# Shaping a minibinder against a PadR regulator

The target is a bacterial protein with the N-terminal domain of a PadR transcription regulator. Its binding site spans a helical surface and neighboring strands rich in arginine.

Target sequence: MELDKNLIGGSTRLLLLALLSESDRYGYDIIRTLAERSQNVFAFKEGTLYPVLHKLEAEGCIRSYEKVVDGRRRRYYSITEQGKKQLIEERQQWTTFSTAVAHILNGPAFA

The starting binder, a helical miniprotein of 76 residues: SNLMEKMEEIIKEILEEIPDPKDAFRIAEDAFDSEVDEGIEKGEIKKEEEKELKKEFRRLFLKLLREHVRRKRAAQ

The target's helices present Y28, E46, G47, Y50, P51 and H54, and its strands carry R72 through R75. The binder meets them mainly with its second helix. Every structure and binding outcome here comes from computation rather than measurement. Each mutant is compared with the parent sequence, meaning the best design up to that point.

## The face of helix 2

True or false: D23->K, S34->E and D37->A together would boost the binder's predicted affinity. False; it stays about level, and the parent sequence is kept. Binder K23 rests against target H54 as the aspartate did. Binder E34 gives up contacts with target E46 and Y50 but forms a salt bridge to R74, while binder A37 loses the bridges to target R72 and R74. Gains and losses may roughly cancel.

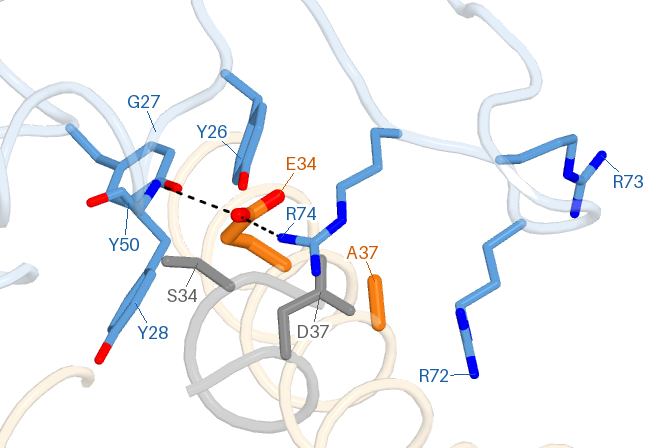
S34->E and D37->A near target Y26, Y28, R72 and R74, with old side chains in gray, new ones in orange and target residues in blue. These views use one predicted model apiece and draw its polar contacts as dashes; the text goes by what most predictions agree on, which may be fewer bonds.

What are I27->S, D30->G and S34->T likely to do to binding? They are predicted to enhance it, and this mutant becomes the parent sequence. Binder S27 only grazes target Y50 and H54, where isoleucine packed. Binder G30 loses the salt bridge to target R75, but its backbone hydrogen-bonds to target Y50, as does binder T34. Smaller side chains may let the helix settle around that tyrosine, though no single change can take the credit.

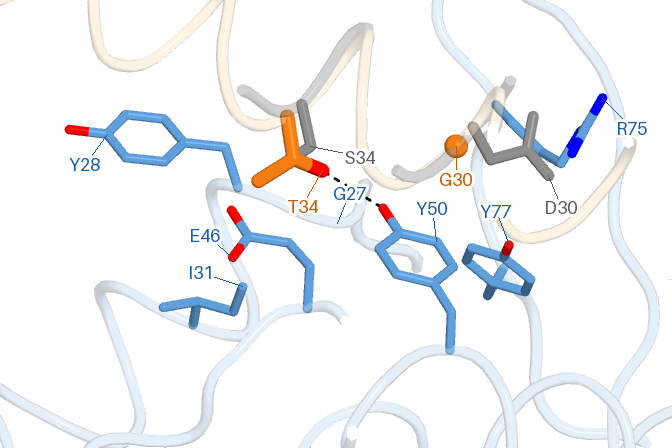
S34->T and D30->G beside target Y28, E46, Y50 and R75.

Does the D23->E mutant still hold onto the target as well as before? No, it is predicted to hold on far less well. Binder D23 lies against target H54, whereas the glutamate mutant cannot be placed reliably. The charge is the same and a long lysine was tolerated here alongside other changes, so the cause is unclear.

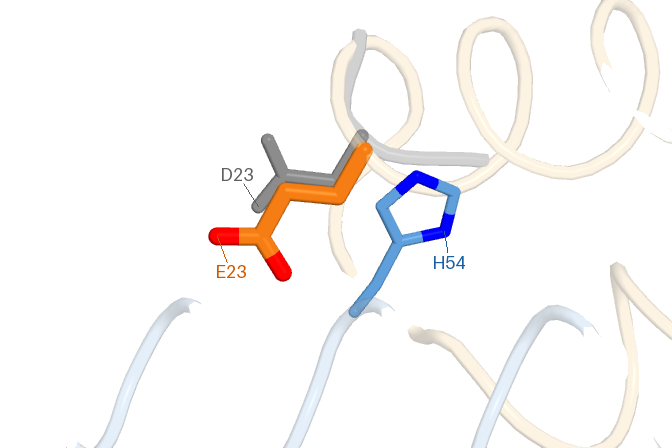
D23->E next to target H54.

Does T34->E enhance binding? No, it sharply reduces predicted binding. Binder T34 touches target Y28 and E46 and hydrogen-bonds to Y50; with glutamate, no dependable complex emerges. Repulsion from target E46 may contribute, but context must matter, since the first mutant tolerated E34 while also shedding two acidic residues.

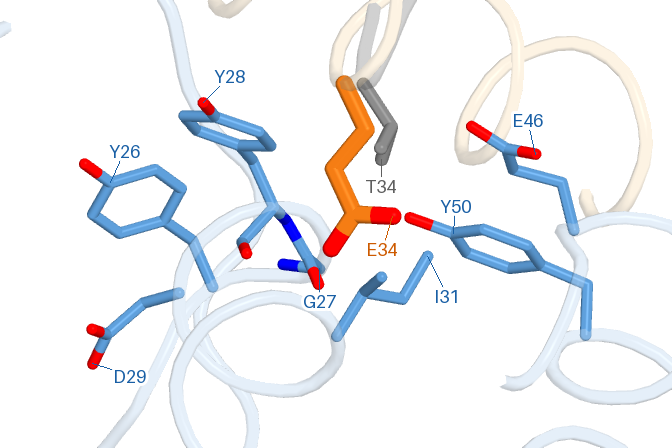
T34->E laid onto the parent's pose, near target Y28, E46 and Y50.

## The ends of helix 2 and the preceding loop

True or false: I40->W would raise the computed affinity. False; it falls steeply. Like isoleucine, the tryptophan leans on target R72, but distant contacts shift: binder E13 leaves target G47, and binder I18 leaves target H54. The bulky ring may tilt the binder, at a cost that new contacts with target Y26 and Y50 do not repay.

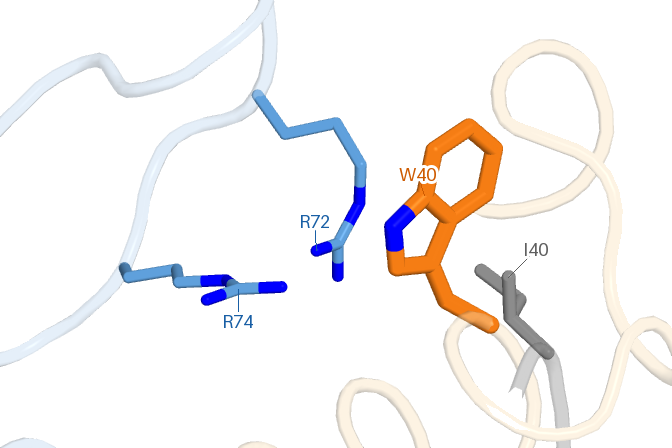
I40->W beside target R72 and R74.

What is E38->H likely to do to binding? Likely nothing, according to the prediction, so the change is not kept. Binder E38 sits against target Y28, close to the like charge of target E46. Histidine removes that pairing and adds a hydrogen bond to the tyrosine, yet the tidier chemistry brings no clear benefit.

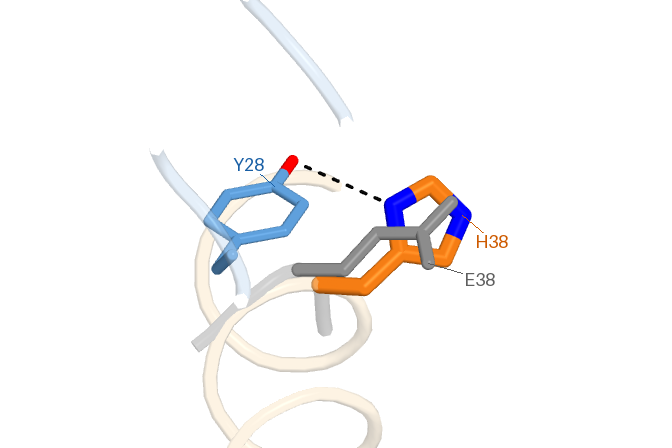
E38->H next to target Y28.

Does the R26->E mutant hold on as well as the parent sequence? No, its predicted hold is weaker. Binder R26 forms a salt bridge with target E57 while lying against the positive R75. Glutamate bridges to target R75 instead. Bringing a negative charge near target E57 may cost more than the new bridge returns.

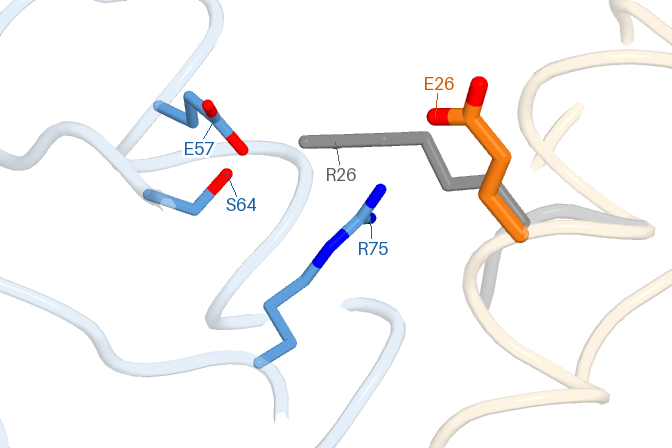
R26->E among target E57, S64 and R75.

Does I18->T strengthen binding? No, modelled binding drops greatly. Binder I18, in the loop before helix 2, nestles against target H54, and the threonine mutant has no trustworthy placement. A smaller, more polar side chain may fail to cover the histidine or to support the loop.

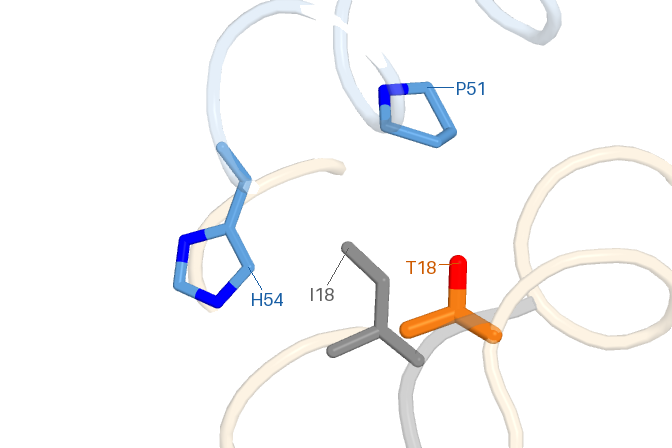
I18->T near target P51 and H54.

## Along helix 2 and its neighboring helices

True or false: D33->W would boost predicted affinity. False; it goes down a long way. Binder D33 only brushes target R72 and R73, and tryptophan keeps just a faint contact with R72. Losing an acid near these arginines could matter, but such slight contacts do not explain so large a drop.

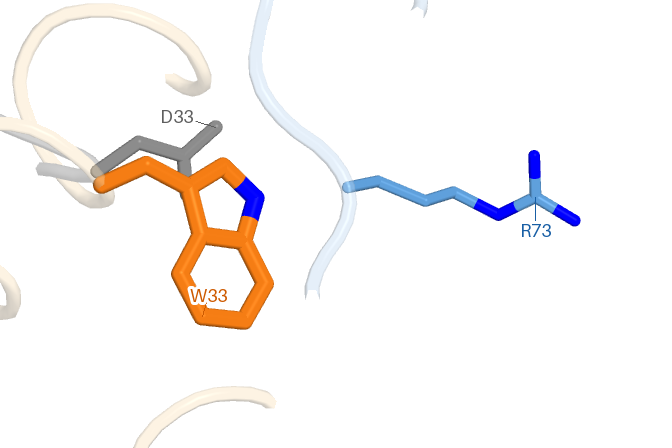
D33->W beside target R73.

What is D23->S expected to do to binding? Likely diminish it. Aspartate rests on target H54, which the shorter serine hardly reaches. That lost contact may account for the decline, which is milder than with glutamate.

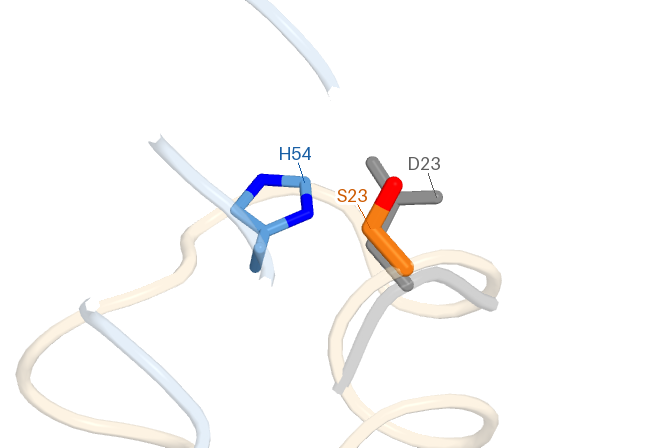
D23->S next to target H54.

Does the A31->N mutant keep its grip on the target? No, its computed grip is much weaker. Binder A31 fits against target E46 and Y50. Asparagine keeps the tyrosine contact and hydrogen-bonds to the backbone of target G47, but binder E13, I14 and T34 lose their packing against target G47, P51 and E46, respectively. The larger side chain probably acts as a wedge.

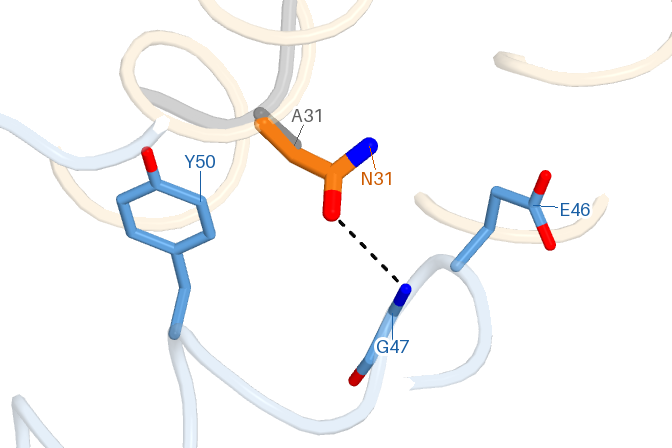
A31->N among target E46, G47 and Y50.

Do R26->Y, V36->D and E41->Y together enhance binding? No, they greatly reduce predicted binding. In the parent sequence, binder R26 pairs with target E57, binder V36 skims target R72, and binder E41 bonds to target Y28 and R32. The mutant yields no reliable arrangement, so the damage cannot be traced to one change.

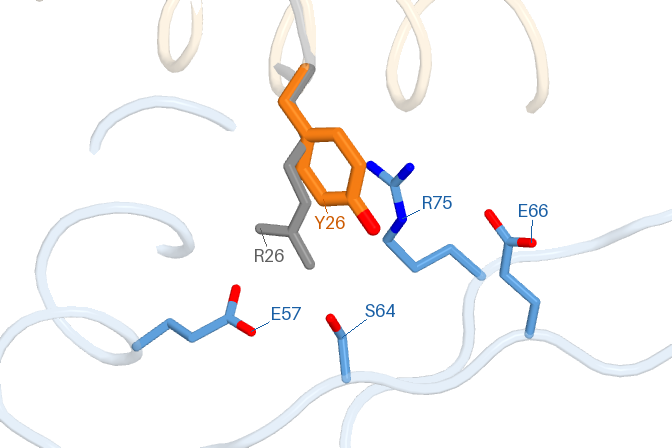
R26->Y laid onto the parent's pose, near target E57, S64 and R75.

True or false: E13->Q, D37->E and E50->Y would improve modelled affinity. False; it falls heavily. Beforehand, binder E13 touches target G47, binder D37 bridges to target R72 and R74, and binder E50 also pairs with that R72. Afterward, the binder's position is uncertain. Disturbing the acids that face the arginines is a plausible cause, though no change is tested alone.

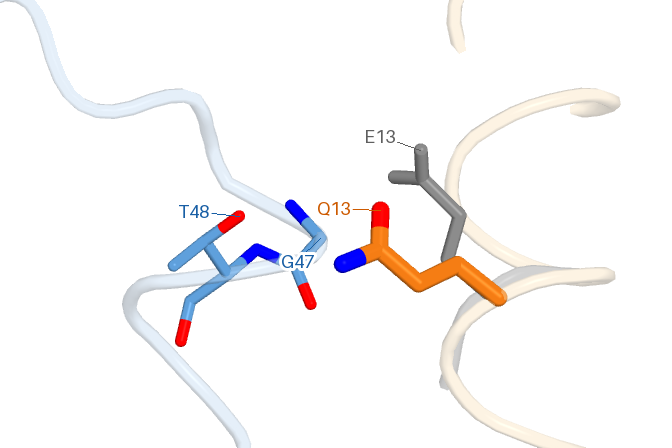
E13->Q laid onto the parent's pose, near target G47 and T48.

What is G30->M likely to do to binding? It is predicted to diminish it severely. The backbone hydrogen bond to target Y50 disappears, and methionine reaches target L53, H54, E57 and Y77 instead. Meanwhile, binder E17, I18 and A31 lose contacts. The added bulk seems to displace its neighbors from the target.

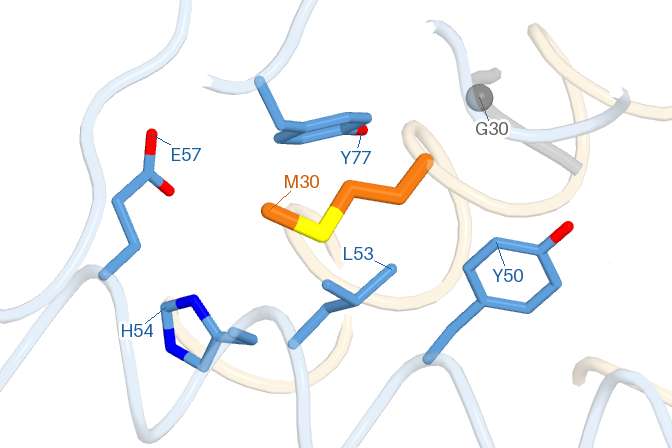
G30->M among target Y50, L53, H54, E57 and Y77.

## Around target E46, R75 and H54

Does the I10->T mutant still hold on as well as before? Yes, and it is predicted to hold even better, so T10 joins the parent sequence. Both side chains reach from helix 1 to target E46. A smaller, polar residue may suit that charged neighbor better, although the contacts alone do not explain the gain.

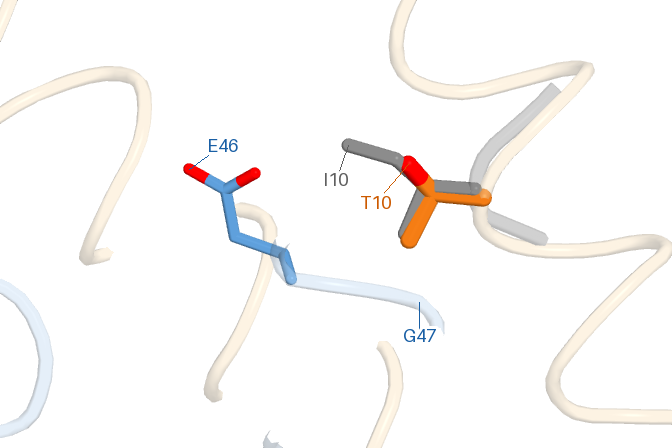
I10->T beside target E46 and G47.

Do R26->K, S27->T and E38->D enhance binding? No, predicted binding is far weaker, and the binder sits differently on the target. Binder K26 loses arginine's contacts with target E57, S64 and R75 and scarcely reaches E46. Binder T27 presses on target E46 and Y50, where serine made little contact, and binder D38 loses target Y28 without finding a steady partner. Even conservative changes can combine to rearrange an interface.

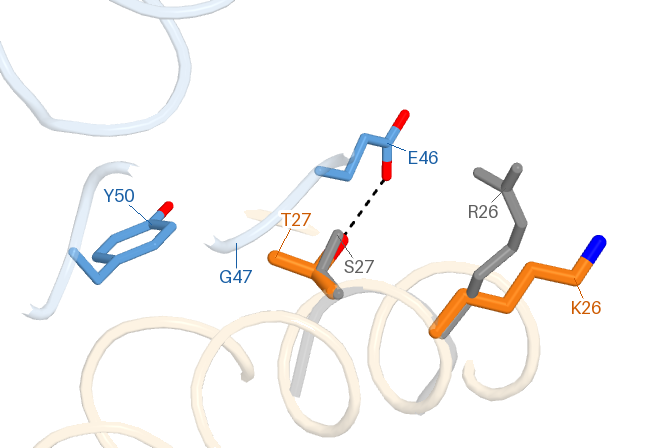
R26->K and S27->T near target E46, G47 and Y50, with the old binder laid onto the new pose.

True or false: R26->F would boost predicted affinity. True; it goes up, and F26 is carried forward. Phenylalanine gives up the salt bridge to target E57 and the hydrogen bond to S64, but still lies against target R75 and gains a backbone hydrogen bond to it. A neutral ring plausibly preserves the packing without repelling either charged neighbor.

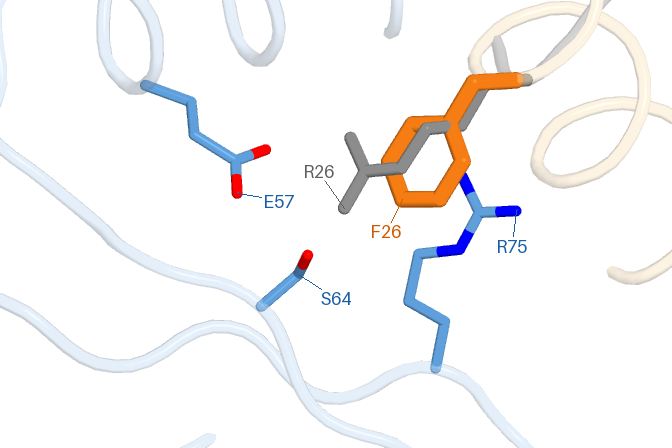
R26->F among target E57, S64 and R75.

What are F26->R, S27->I and G30->D likely to do to binding? Restoring these starting residues is predicted to weaken it greatly. Binder R26 again puts a positive charge beside target R75, and binder I27 packs against target Y50 and H54. Binder D30 bonds to target R75 and Y77 but loses the backbone hydrogen bond to Y50, and binder I14 leaves target P51. Crowding and repulsion may both contribute.

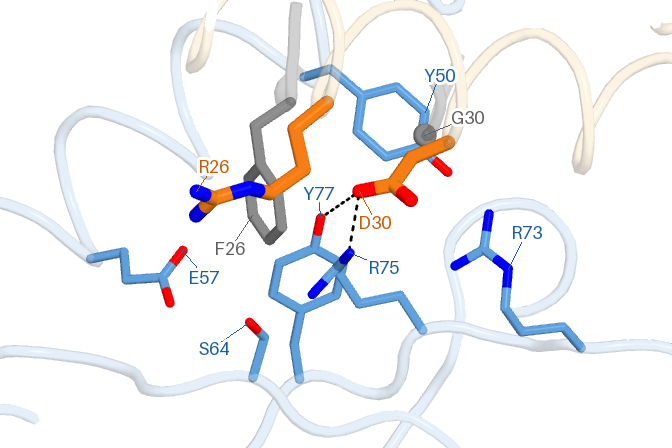
G30->D and F26->R near target Y50, E57, R75 and Y77.

Does the I18->A mutant hold on as well as the parent sequence? No, its expected hold is far weaker. Alanine removes most of the side chain that meets target H54, and no convincing complex forms. Together with the threonine result, this suggests that the loop needs a sizeable hydrophobic residue.

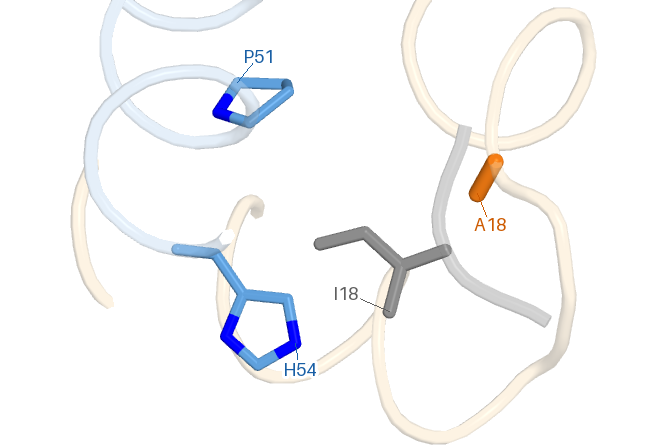
I18->A near target P51 and H54.

## The whole interface

The best design carries I10->T, R26->F, I27->S, D30->G and S34->T. It is predicted to bind far better than the starting binder, and its interface is modelled with confidence.

Its sequence: SNLMEKMEETIKEILEEIPDPKDAFFSAEGAFDTEVDEGIEKGEIKKEEEKELKKEFRRLFLKLLREHVRRKRAAQ

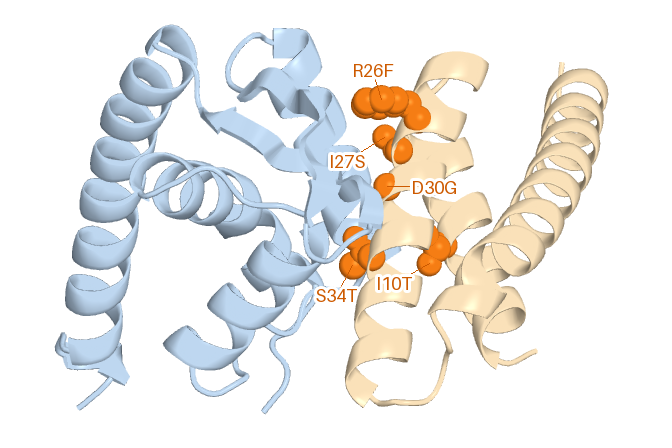
The final complex, with the target in pale blue, the binder in pale orange and side chains that differ from the start as orange spheres.

What does this target want from a binder? The predictions favor small residues on helix 2 around target Y50: binder S27, G30 and A31, with T34 supplying a hydrogen bond. Around that center, they favor the binder's hydrophobic I18 and short, acidic D23 against target H54, its aromatic F26 against target R75, and its small, polar T10 beside target E46. The favored design also pairs binder E29, D37 and E50 with the target's strand arginines, and binder E41 with target R32, though none of these acids is tested alone.

The predictions argue against larger side chains at binder positions 30 and 31, smaller ones at 18, tryptophan at 33 or 40, and a lone change to glutamate at 23, 26 or 34. They tend to favor preserving the close fit around target Y50 over adding a salt bridge or hydrogen bond that disturbs it.